Engineer: What are we binding, and what do we start from?

Analyst: The target is clathrin coat assembly protein AP19 from Vairimorpha, perhaps one domain of it. Proteins of this family belong to the adaptor complexes that link clathrin coats to membranes.

Engineer: Here are the two chains, the second being a 79-residue minibinder.
Target sequence: MINKLLVFTENKETRIVRTYADTYTDDEIKEIILLEKDSNIIGDIIFKKFDDIYFCLVVKNENELYALGLINTLVETLNYKFPNLTDINFVYQFKEIYDIIDSMFVGGYVIQ
Starting binder: SLSSLSREELEKELEKAMKIHLKAQNEFIHWESKVQELEVKRSKEEVAGTEEGKEYARAEAEFEKTYDRVDAIMEALAQ

Predicted structure:
Amino acid sequence: MINKLLVFTENKETRIVRTYADTYTDDEIKEIILLEKDSNIIGDIIFKKFDDIYFCLVVKNENELYALGLINTLVETLNYKFPNLTDINFVYQFKEIYDIIDSMFVGGYVIQ
Amino acid sequence: SLSSLSREELEKELEKAMKIHLKAQNEFIHWESKVQELEVKRSKEEVAGTEEGKEYARAEAEFEKTYDRVDAIMEALAQ
Repeated sequence: MINKLLVFTENKETRIVRTYADTYTDDEIKEIILLEKDSNIIGDIIFKKFDDIYFCLVVKNENELYALGLINTLVETLNYKFPNLTDINFVYQFKEIYDIIDSMFVGGYVIQ
Repeated sequence: SLSSLSREELEKELEKAMKIHLKAQNEFIHWESKVQELEVKRSKEEVAGTEEGKEYARAEAEFEKTYDRVDAIMEALAQ
């Protein structure tokens, strides 16, 4: 189960947030990730950096490699729809990106 | 009013409008996150009545207003 999806910039600006279950706050996640930059897994926090943007899933009872695969799938989906994905896409295509997220994750469960 | 602007004027308006919109979007995301955290524990109707729910509604309205302004300027530039 996915408890939370958080996408944020190196300067701590949130671009995507979806909270499906009680878990870490946005600020707690950002502090944990930015302190341990050389990892992709910190307990239940699974994350990956693409350019200046962190993609994070907070999971419960999920395989960590599966969660990393979900992050890759999300980024690939976004890059297909918005070639050369950058931070500006999260501003100009805010509504479209959230629609993509909500089509992939419903109530913390993956829909494909 | 946008129809009377030159391309240079529209580009300057876009730059100004984007700064305002990004601030509004950051506020909207902030309050949406607060509301989502409450909605894990409470009904949507109950949360809508909280101070967080009211701030979220205000931020959503400002986000939509600034989004529409940016979109209108970009449409004018595309012509």

Analyst: The site joins a helical patch of the target, F90, V91, Y92, F94, K95 and Y98, to strand residues such as R15, V17, R18 and T19, with a loop at A21 and D22 beside them. It is a greasy, aromatic surface with charges around it. Binder helix 1 supplies most of the contacts: M18 meets Y92, L22 meets V91, F28 and I29 meet F94, E32 pairs with R18, and K41 pairs with D22. Helix 3 adds F63 against F94, E64 paired with K95, and Y67 and M74. These structures and binding verdicts are all computed predictions; none has been measured.

Engineer: The first mutant is Y67→N. Y67 is on binder helix 3, lying against target K95. Does this variant show enhanced affinity over the incumbent?

Analyst: No, predicted affinity is diminished, so the starting design stays the incumbent. N67 has no steady contact with the target, and binder M74 also loses Y92. Asparagine is smaller and lacks the aromatic ring, which probably leaves this edge of the interface poorly covered.

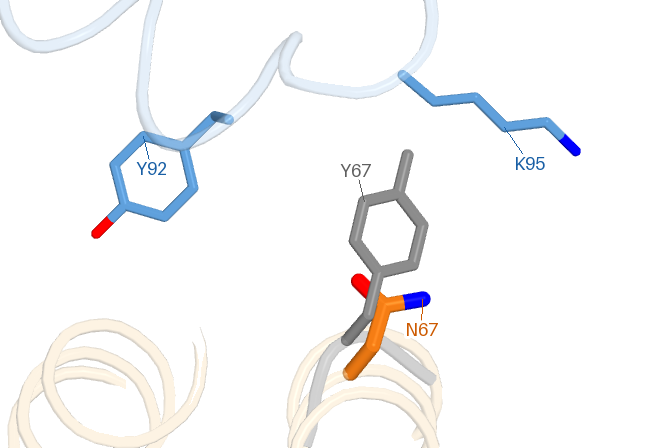
Close-up of Y67→N, with the old side chain in gray, the new one in orange, and target residues Y92 and K95 in blue. The close-ups each come from a single predicted structure, whose polar contacts are dashed; the text goes by what most predictions agree on, which may be fewer bonds.

Engineer: Next, two changes on helix 1: L14→I and L22→F. L14 touches nothing steadily, while L22 sits against target V91. Do they compromise recognition of the target?

Analyst: Yes, the model expects recognition to be compromised, and the incumbent is kept. F22 still reaches V91 and I14 still touches nothing, though M74 again loses Y92. The contacts don't settle why; the bulkier phenylalanine may simply fit less well.

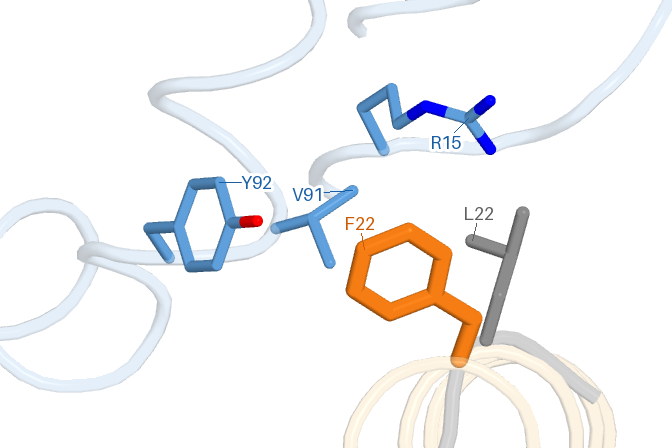
Close-up of L22→F beside target residues R15, V91 and Y92.

Engineer: Now F28→Y with I29→K. F28 lies against target F94; I29 touches T14, R15 and F94. Do these hurt or help binding?

Analyst: They hurt, and badly, by prediction. The incumbent stands. Neither new side chain is placed with any confidence. A likely factor is the lysine, which brings a positive charge to a greasy spot near R15, but the pair was tried together, so the blame can't be divided.

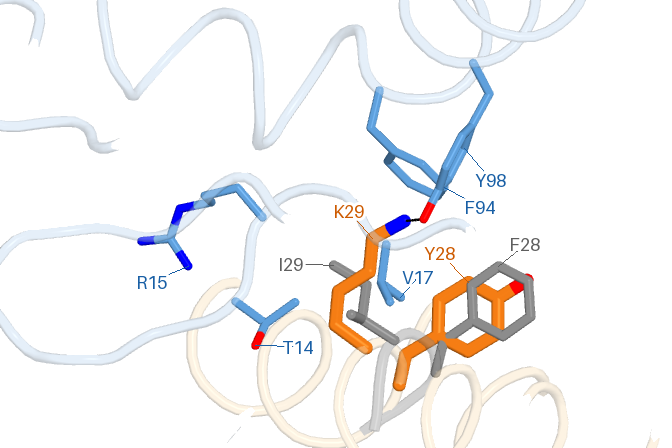
Close-up of F28→Y and I29→K with target residues T14, R15, V17, F94 and Y98.

Engineer: The next mutant pairs H21→F with K41→N. H21 only grazes target V91, and K41 forms a salt bridge with D22. Is it an improvement over the incumbent?

Analyst: No, it's a large step backward in the predictions, and it is not carried forward. F21 now sits firmly against V91, and Q25 shifts its hydrogen bond from the backbone of F90 to that of V91. N41 loses D22 altogether. Asparagine has no charge to offer D22, which may contribute, but neither change is isolated.

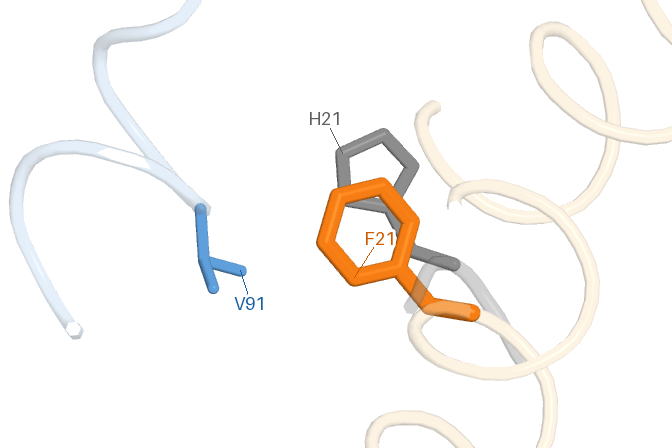
Close-up of H21→F beside target residue V91.

Engineer: On helix 3, F63→Y and D71→M. F63 rests on target F94, and D71 has no steady contact. How is the favourability of binding affected?

Analyst: It goes up, according to the model, and this mutant becomes the incumbent. Y63 keeps F94, while M71 now meets Y92. Around them, H21 reaches Y92, Q25 trades F94 for V91, and E32 gains a hydrogen bond to Y98; Y67 leaves K95 and M74 leaves Y92. Replacing a charged residue with a greasy one beside an aromatic ring is a plausible source of the gain, though the two changes came together.

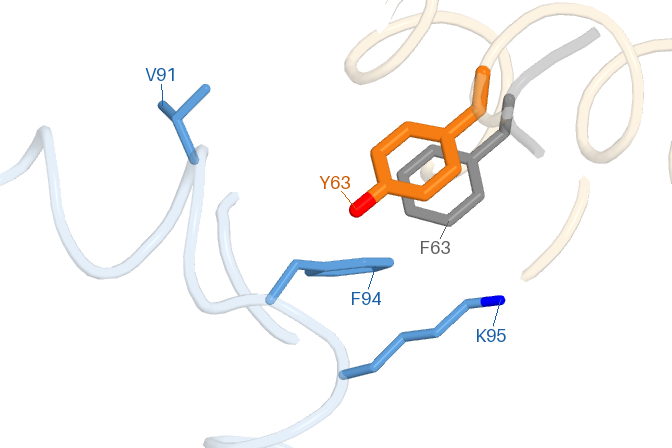
Close-up of F63→Y with target residues V91, F94 and K95.

Engineer: From that incumbent, M18→W and M71→L. Both methionines touch target Y92. What does this do to binding?

Analyst: It strongly erodes predicted binding, so the incumbent holds. W18 covers both V91 and Y92, but L71 loses its contact, as does H21 with Y92, and E32 no longer bonds to Y98. Leucine is shorter than methionine and may not reach Y92. Whether the tryptophan also does harm can't be told from this pair.

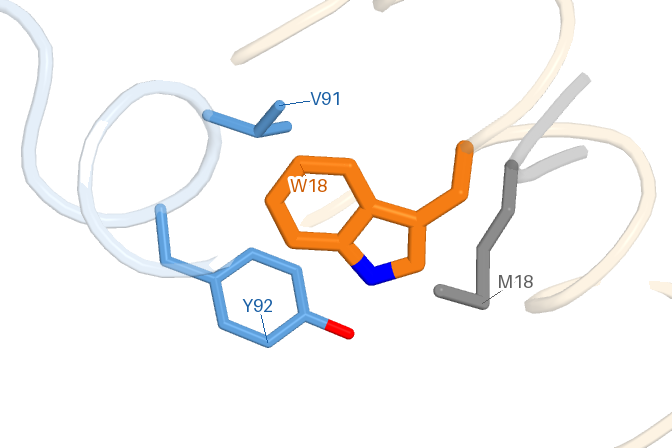
Close-up of M18→W with target residues V91 and Y92.

Engineer: Then L22→A with M71→W. L22 sits on target V91, and M71 on Y92. Does this variant show enhanced affinity over the incumbent?

Analyst: No, it is much diminished by prediction, and the incumbent remains. Neither A22 nor W71 keeps a steady contact, and binder N26 loses a hydrogen bond to E13. Alanine is probably too small to fill the space leucine held against V91. How much each change costs remains open.

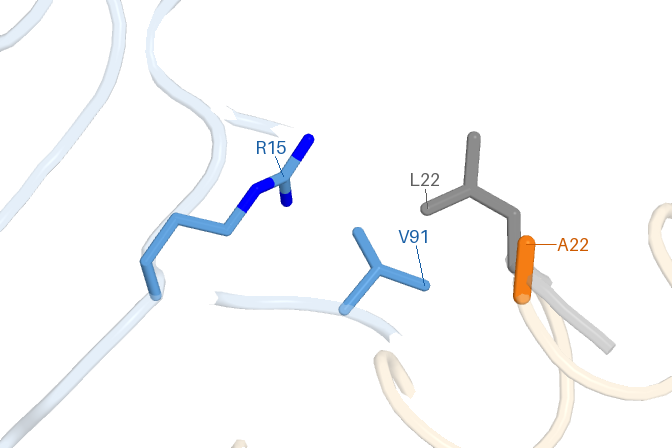
Close-up of L22→A beside target residues R15 and V91.

Engineer: Another helix 1 pair: F28→W and Q36→D. F28 covers target F94; Q36 hydrogen-bonds to the backbone of V17 and T19 and lies against V17. Is recognition compromised?

Analyst: Yes, severely, as modelled, and the incumbent is unchanged. Neither W28 nor D36 settles into a dependable position. Aspartate is shorter than glutamine and negatively charged, so it may be a poor stand-in there, but the larger tryptophan could matter just as much.

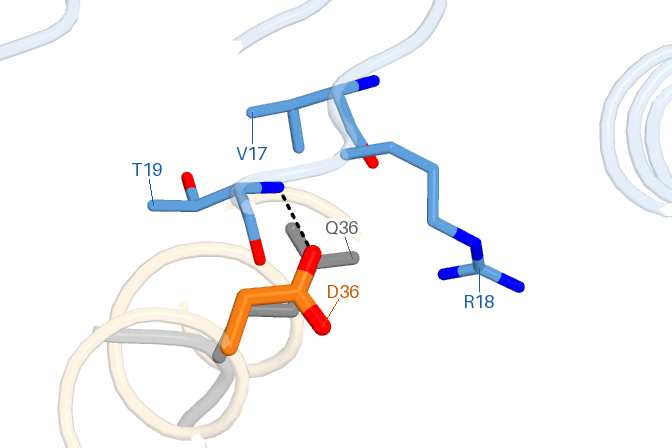
Close-up of Q36→D with target residues V17, R18 and T19.

Engineer: Next, H21→L and E64→W. H21 rests on target Y92, and E64 on helix 3 makes a salt bridge with K95. Does the pair hurt or help?

Analyst: It hurts a great deal in the predictions, and it is dropped. L21 turns to V91 instead of Y92, W64 merely brushes K95, and M74 regains Y92. Tryptophan can't replace the charge pairing with K95, which may be part of the cost; the share due to L21 is unknown.

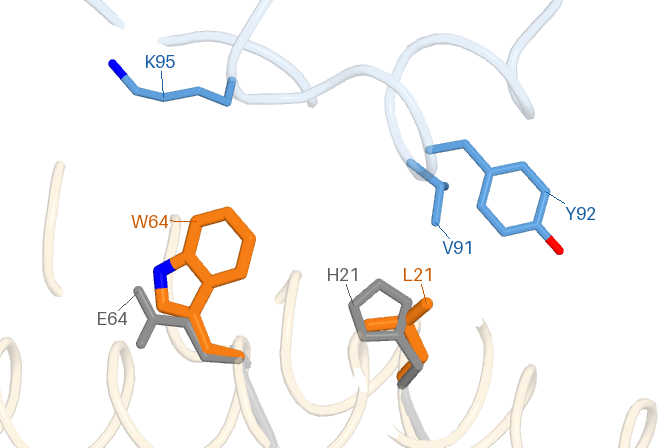
Close-up of H21→L and E64→W with target residues V91, Y92 and K95.

Engineer: A single change now, K41→H. K41 lies along target D22 and forms a salt bridge with it. Is this an improvement over the incumbent?

Analyst: No, it's predicted to be on par, and the incumbent is retained. H41 still lies against D22 and hydrogen-bonds to it, though neighbouring V40 loses its own touch on D22. Histidine is polar enough to keep the partnership, which probably explains the small effect.

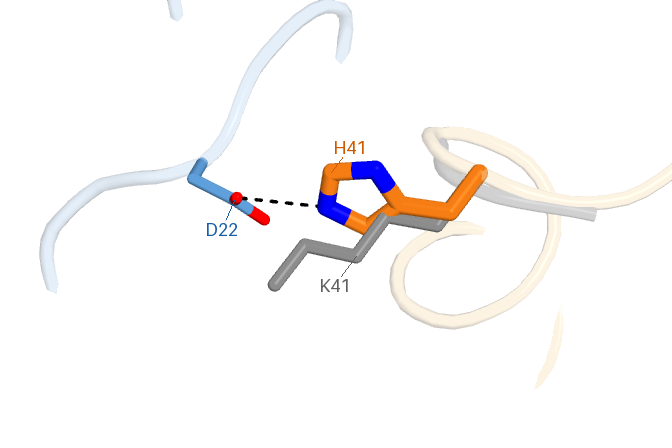
Close-up of K41→H beside target residue D22.

Engineer: S3→K, in a binder loop, where S3 touches nothing steadily. How does it affect the favourability of binding?

Analyst: It is essentially unaffected in the model, so the incumbent stays. K3 finds no steady partner either, and a residue away from the interface would be expected to matter little.

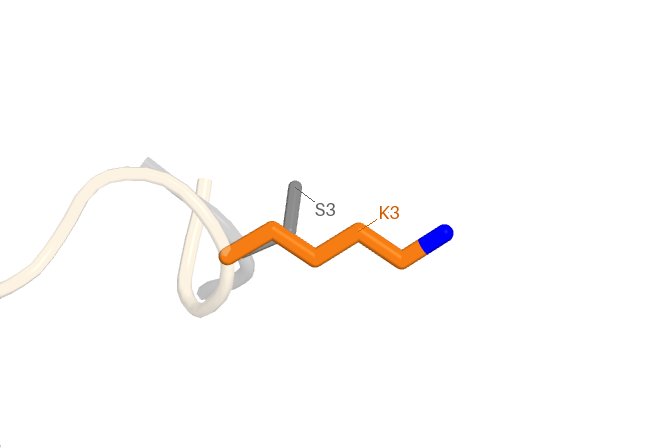
Close-up of S3→K, with no target residue near enough to be drawn.

Engineer: Back to helix 3 for Y67→T. In this incumbent, Y67 lies against target Y92. How does the change alter binding?

Analyst: It erodes predicted binding heavily, and the incumbent is kept. T67 has no steady contact, V70 and M71 both lose Y92, and Q36 comes off V17, while Q25 gains F94. Threonine is small and has no ring, so it likely leaves Y92 uncovered.

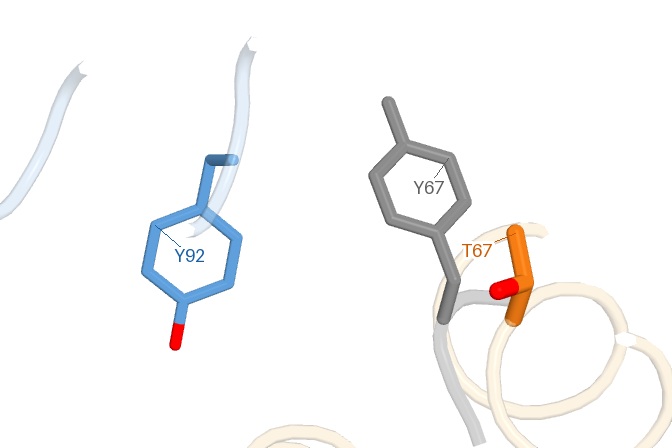
Close-up of Y67→T beside target residue Y92.

Engineer: V40→L on helix 1. V40 touches target T19, A21 and D22. Does the variant show enhanced affinity?

Analyst: No, its predicted affinity is comparable, and the incumbent doesn't change. L40 keeps all three contacts and adds Y20, but K41 loses D22. The two side chains are similarly greasy, so a small effect is reasonable.

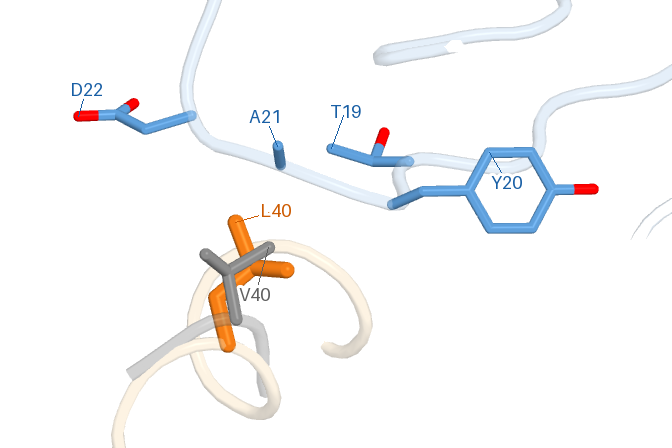
Close-up of V40→L with target residues T19, Y20, A21 and D22.

Engineer: Now E32→L together with K41→H. E32 pairs with target R18 and hydrogen-bonds to Y98; K41 pairs with D22. Is recognition compromised?

Analyst: No, recognition is predicted to improve, and this mutant is the new incumbent. L32 gives up the polar contacts and lies against Y98; H41 holds D22 as before. Since K41→H alone was on par in the same background, E32→L is the likelier source of the gain, perhaps because a greasy side chain suits the aromatic Y98.

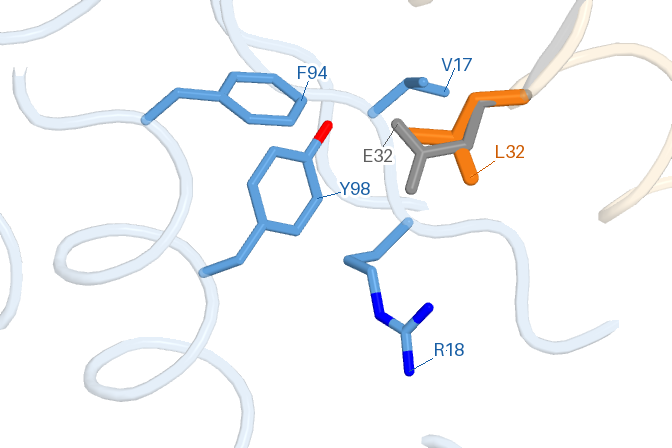
Close-up of E32→L with target residues V17, R18, F94 and Y98.

Engineer: Y67→F with E75→K, both on helix 3. Y67 covers target Y92, and E75 has no steady contact. Hurt or help?

Analyst: Neither, by prediction; the incumbent stays. F67 still covers Y92, and K75 still touches nothing. Phenylalanine keeps the ring, so the tyrosine's hydroxyl seems to count for little here.

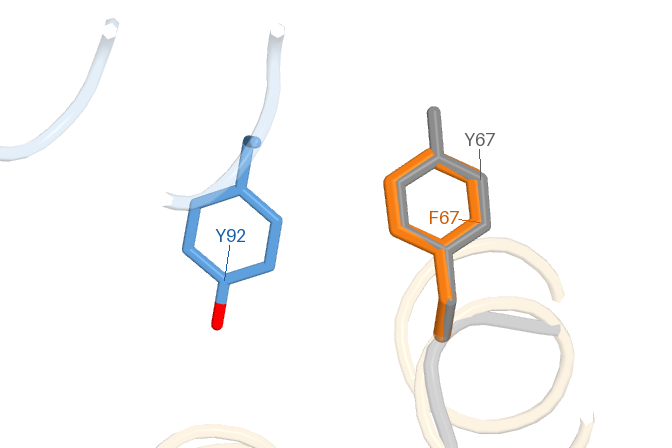
Close-up of Y67→F beside target residue Y92.

Engineer: Q25→F, on helix 1. Q25 hydrogen-bonds to the backbone of target F90 and rests on V91. Is it an improvement over the incumbent?

Analyst: Yes, a predicted improvement, and it is carried forward. F25 spans R15, V91 and F94. L32 gains F94, I29 swaps R15 for V17, and Y63 leaves F94 to hydrogen-bond to the backbone of V91. The large greasy ring probably repays the lost hydrogen bond by covering more of this surface.

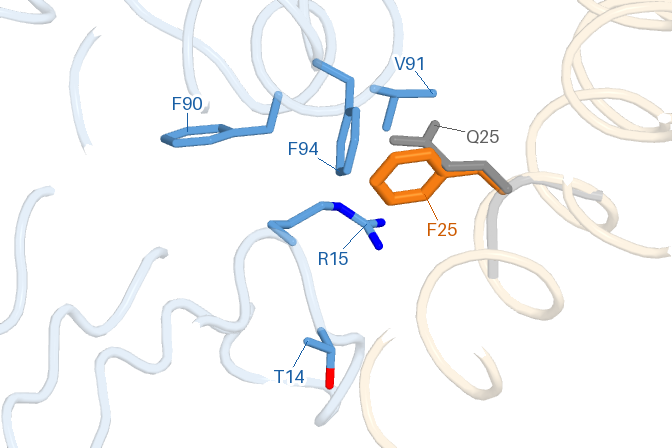
Close-up of Q25→F with target residues T14, R15, F90, V91 and F94.

Engineer: Where does that leave the design?

Analyst: That mutant is the overall best, predicted to bind far better than the start. It carries Q25→F, E32→L, K41→H, F63→Y and D71→M.
Final binder: SLSSLSREELEKELEKAMKIHLKAFNEFIHWLSKVQELEVHRSKEEVAGTEEGKEYARAEAEYEKTYDRVMAIMEALAQ

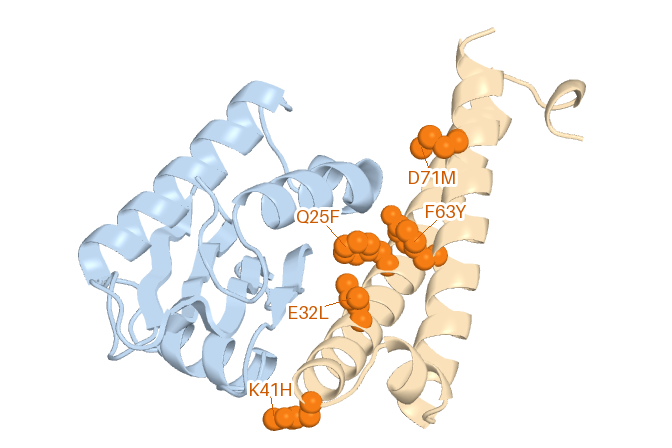
The whole final complex, with the target in pale blue, the binder in pale orange, and side chains that differ from the start as orange spheres.

Engineer: So what does this target want from a binder?

Analyst: The predictions favor a greasy, aromatic-rich face on helix 1, with F25, F28, I29 and L32 gathered around V91, F94 and Y98. Phenylalanine at 25 has the clearest support, as it was changed alone; leucine at 32 is well supported too. On helix 3, position 67 wants an aromatic ring over Y92: asparagine and threonine each fail alone, while phenylalanine seems to serve as well as tyrosine. Methionine at 71 also appears to suit Y92, with leucine and tryptophan both losing that contact, though always in paired changes.

Engineer: And the polar positions?

Analyst: Keep Q36, which reaches the backbone of V17 and T19, and a residue at 41 that can partner D22; lysine and histidine look equivalent. Position 40 accepts valine or leucine.

Engineer: What should be avoided?

Analyst: Small or polar residues at 67, and, more tentatively, a positive charge at 29, alanine at 22 or aspartate at 36. Replacements at 18, 21 and 28 also appear only in losing pairs, so leaving M18, H21 and F28 alone is the cautious choice. E37 still sits near the like-charged D26, and no change there has been tried.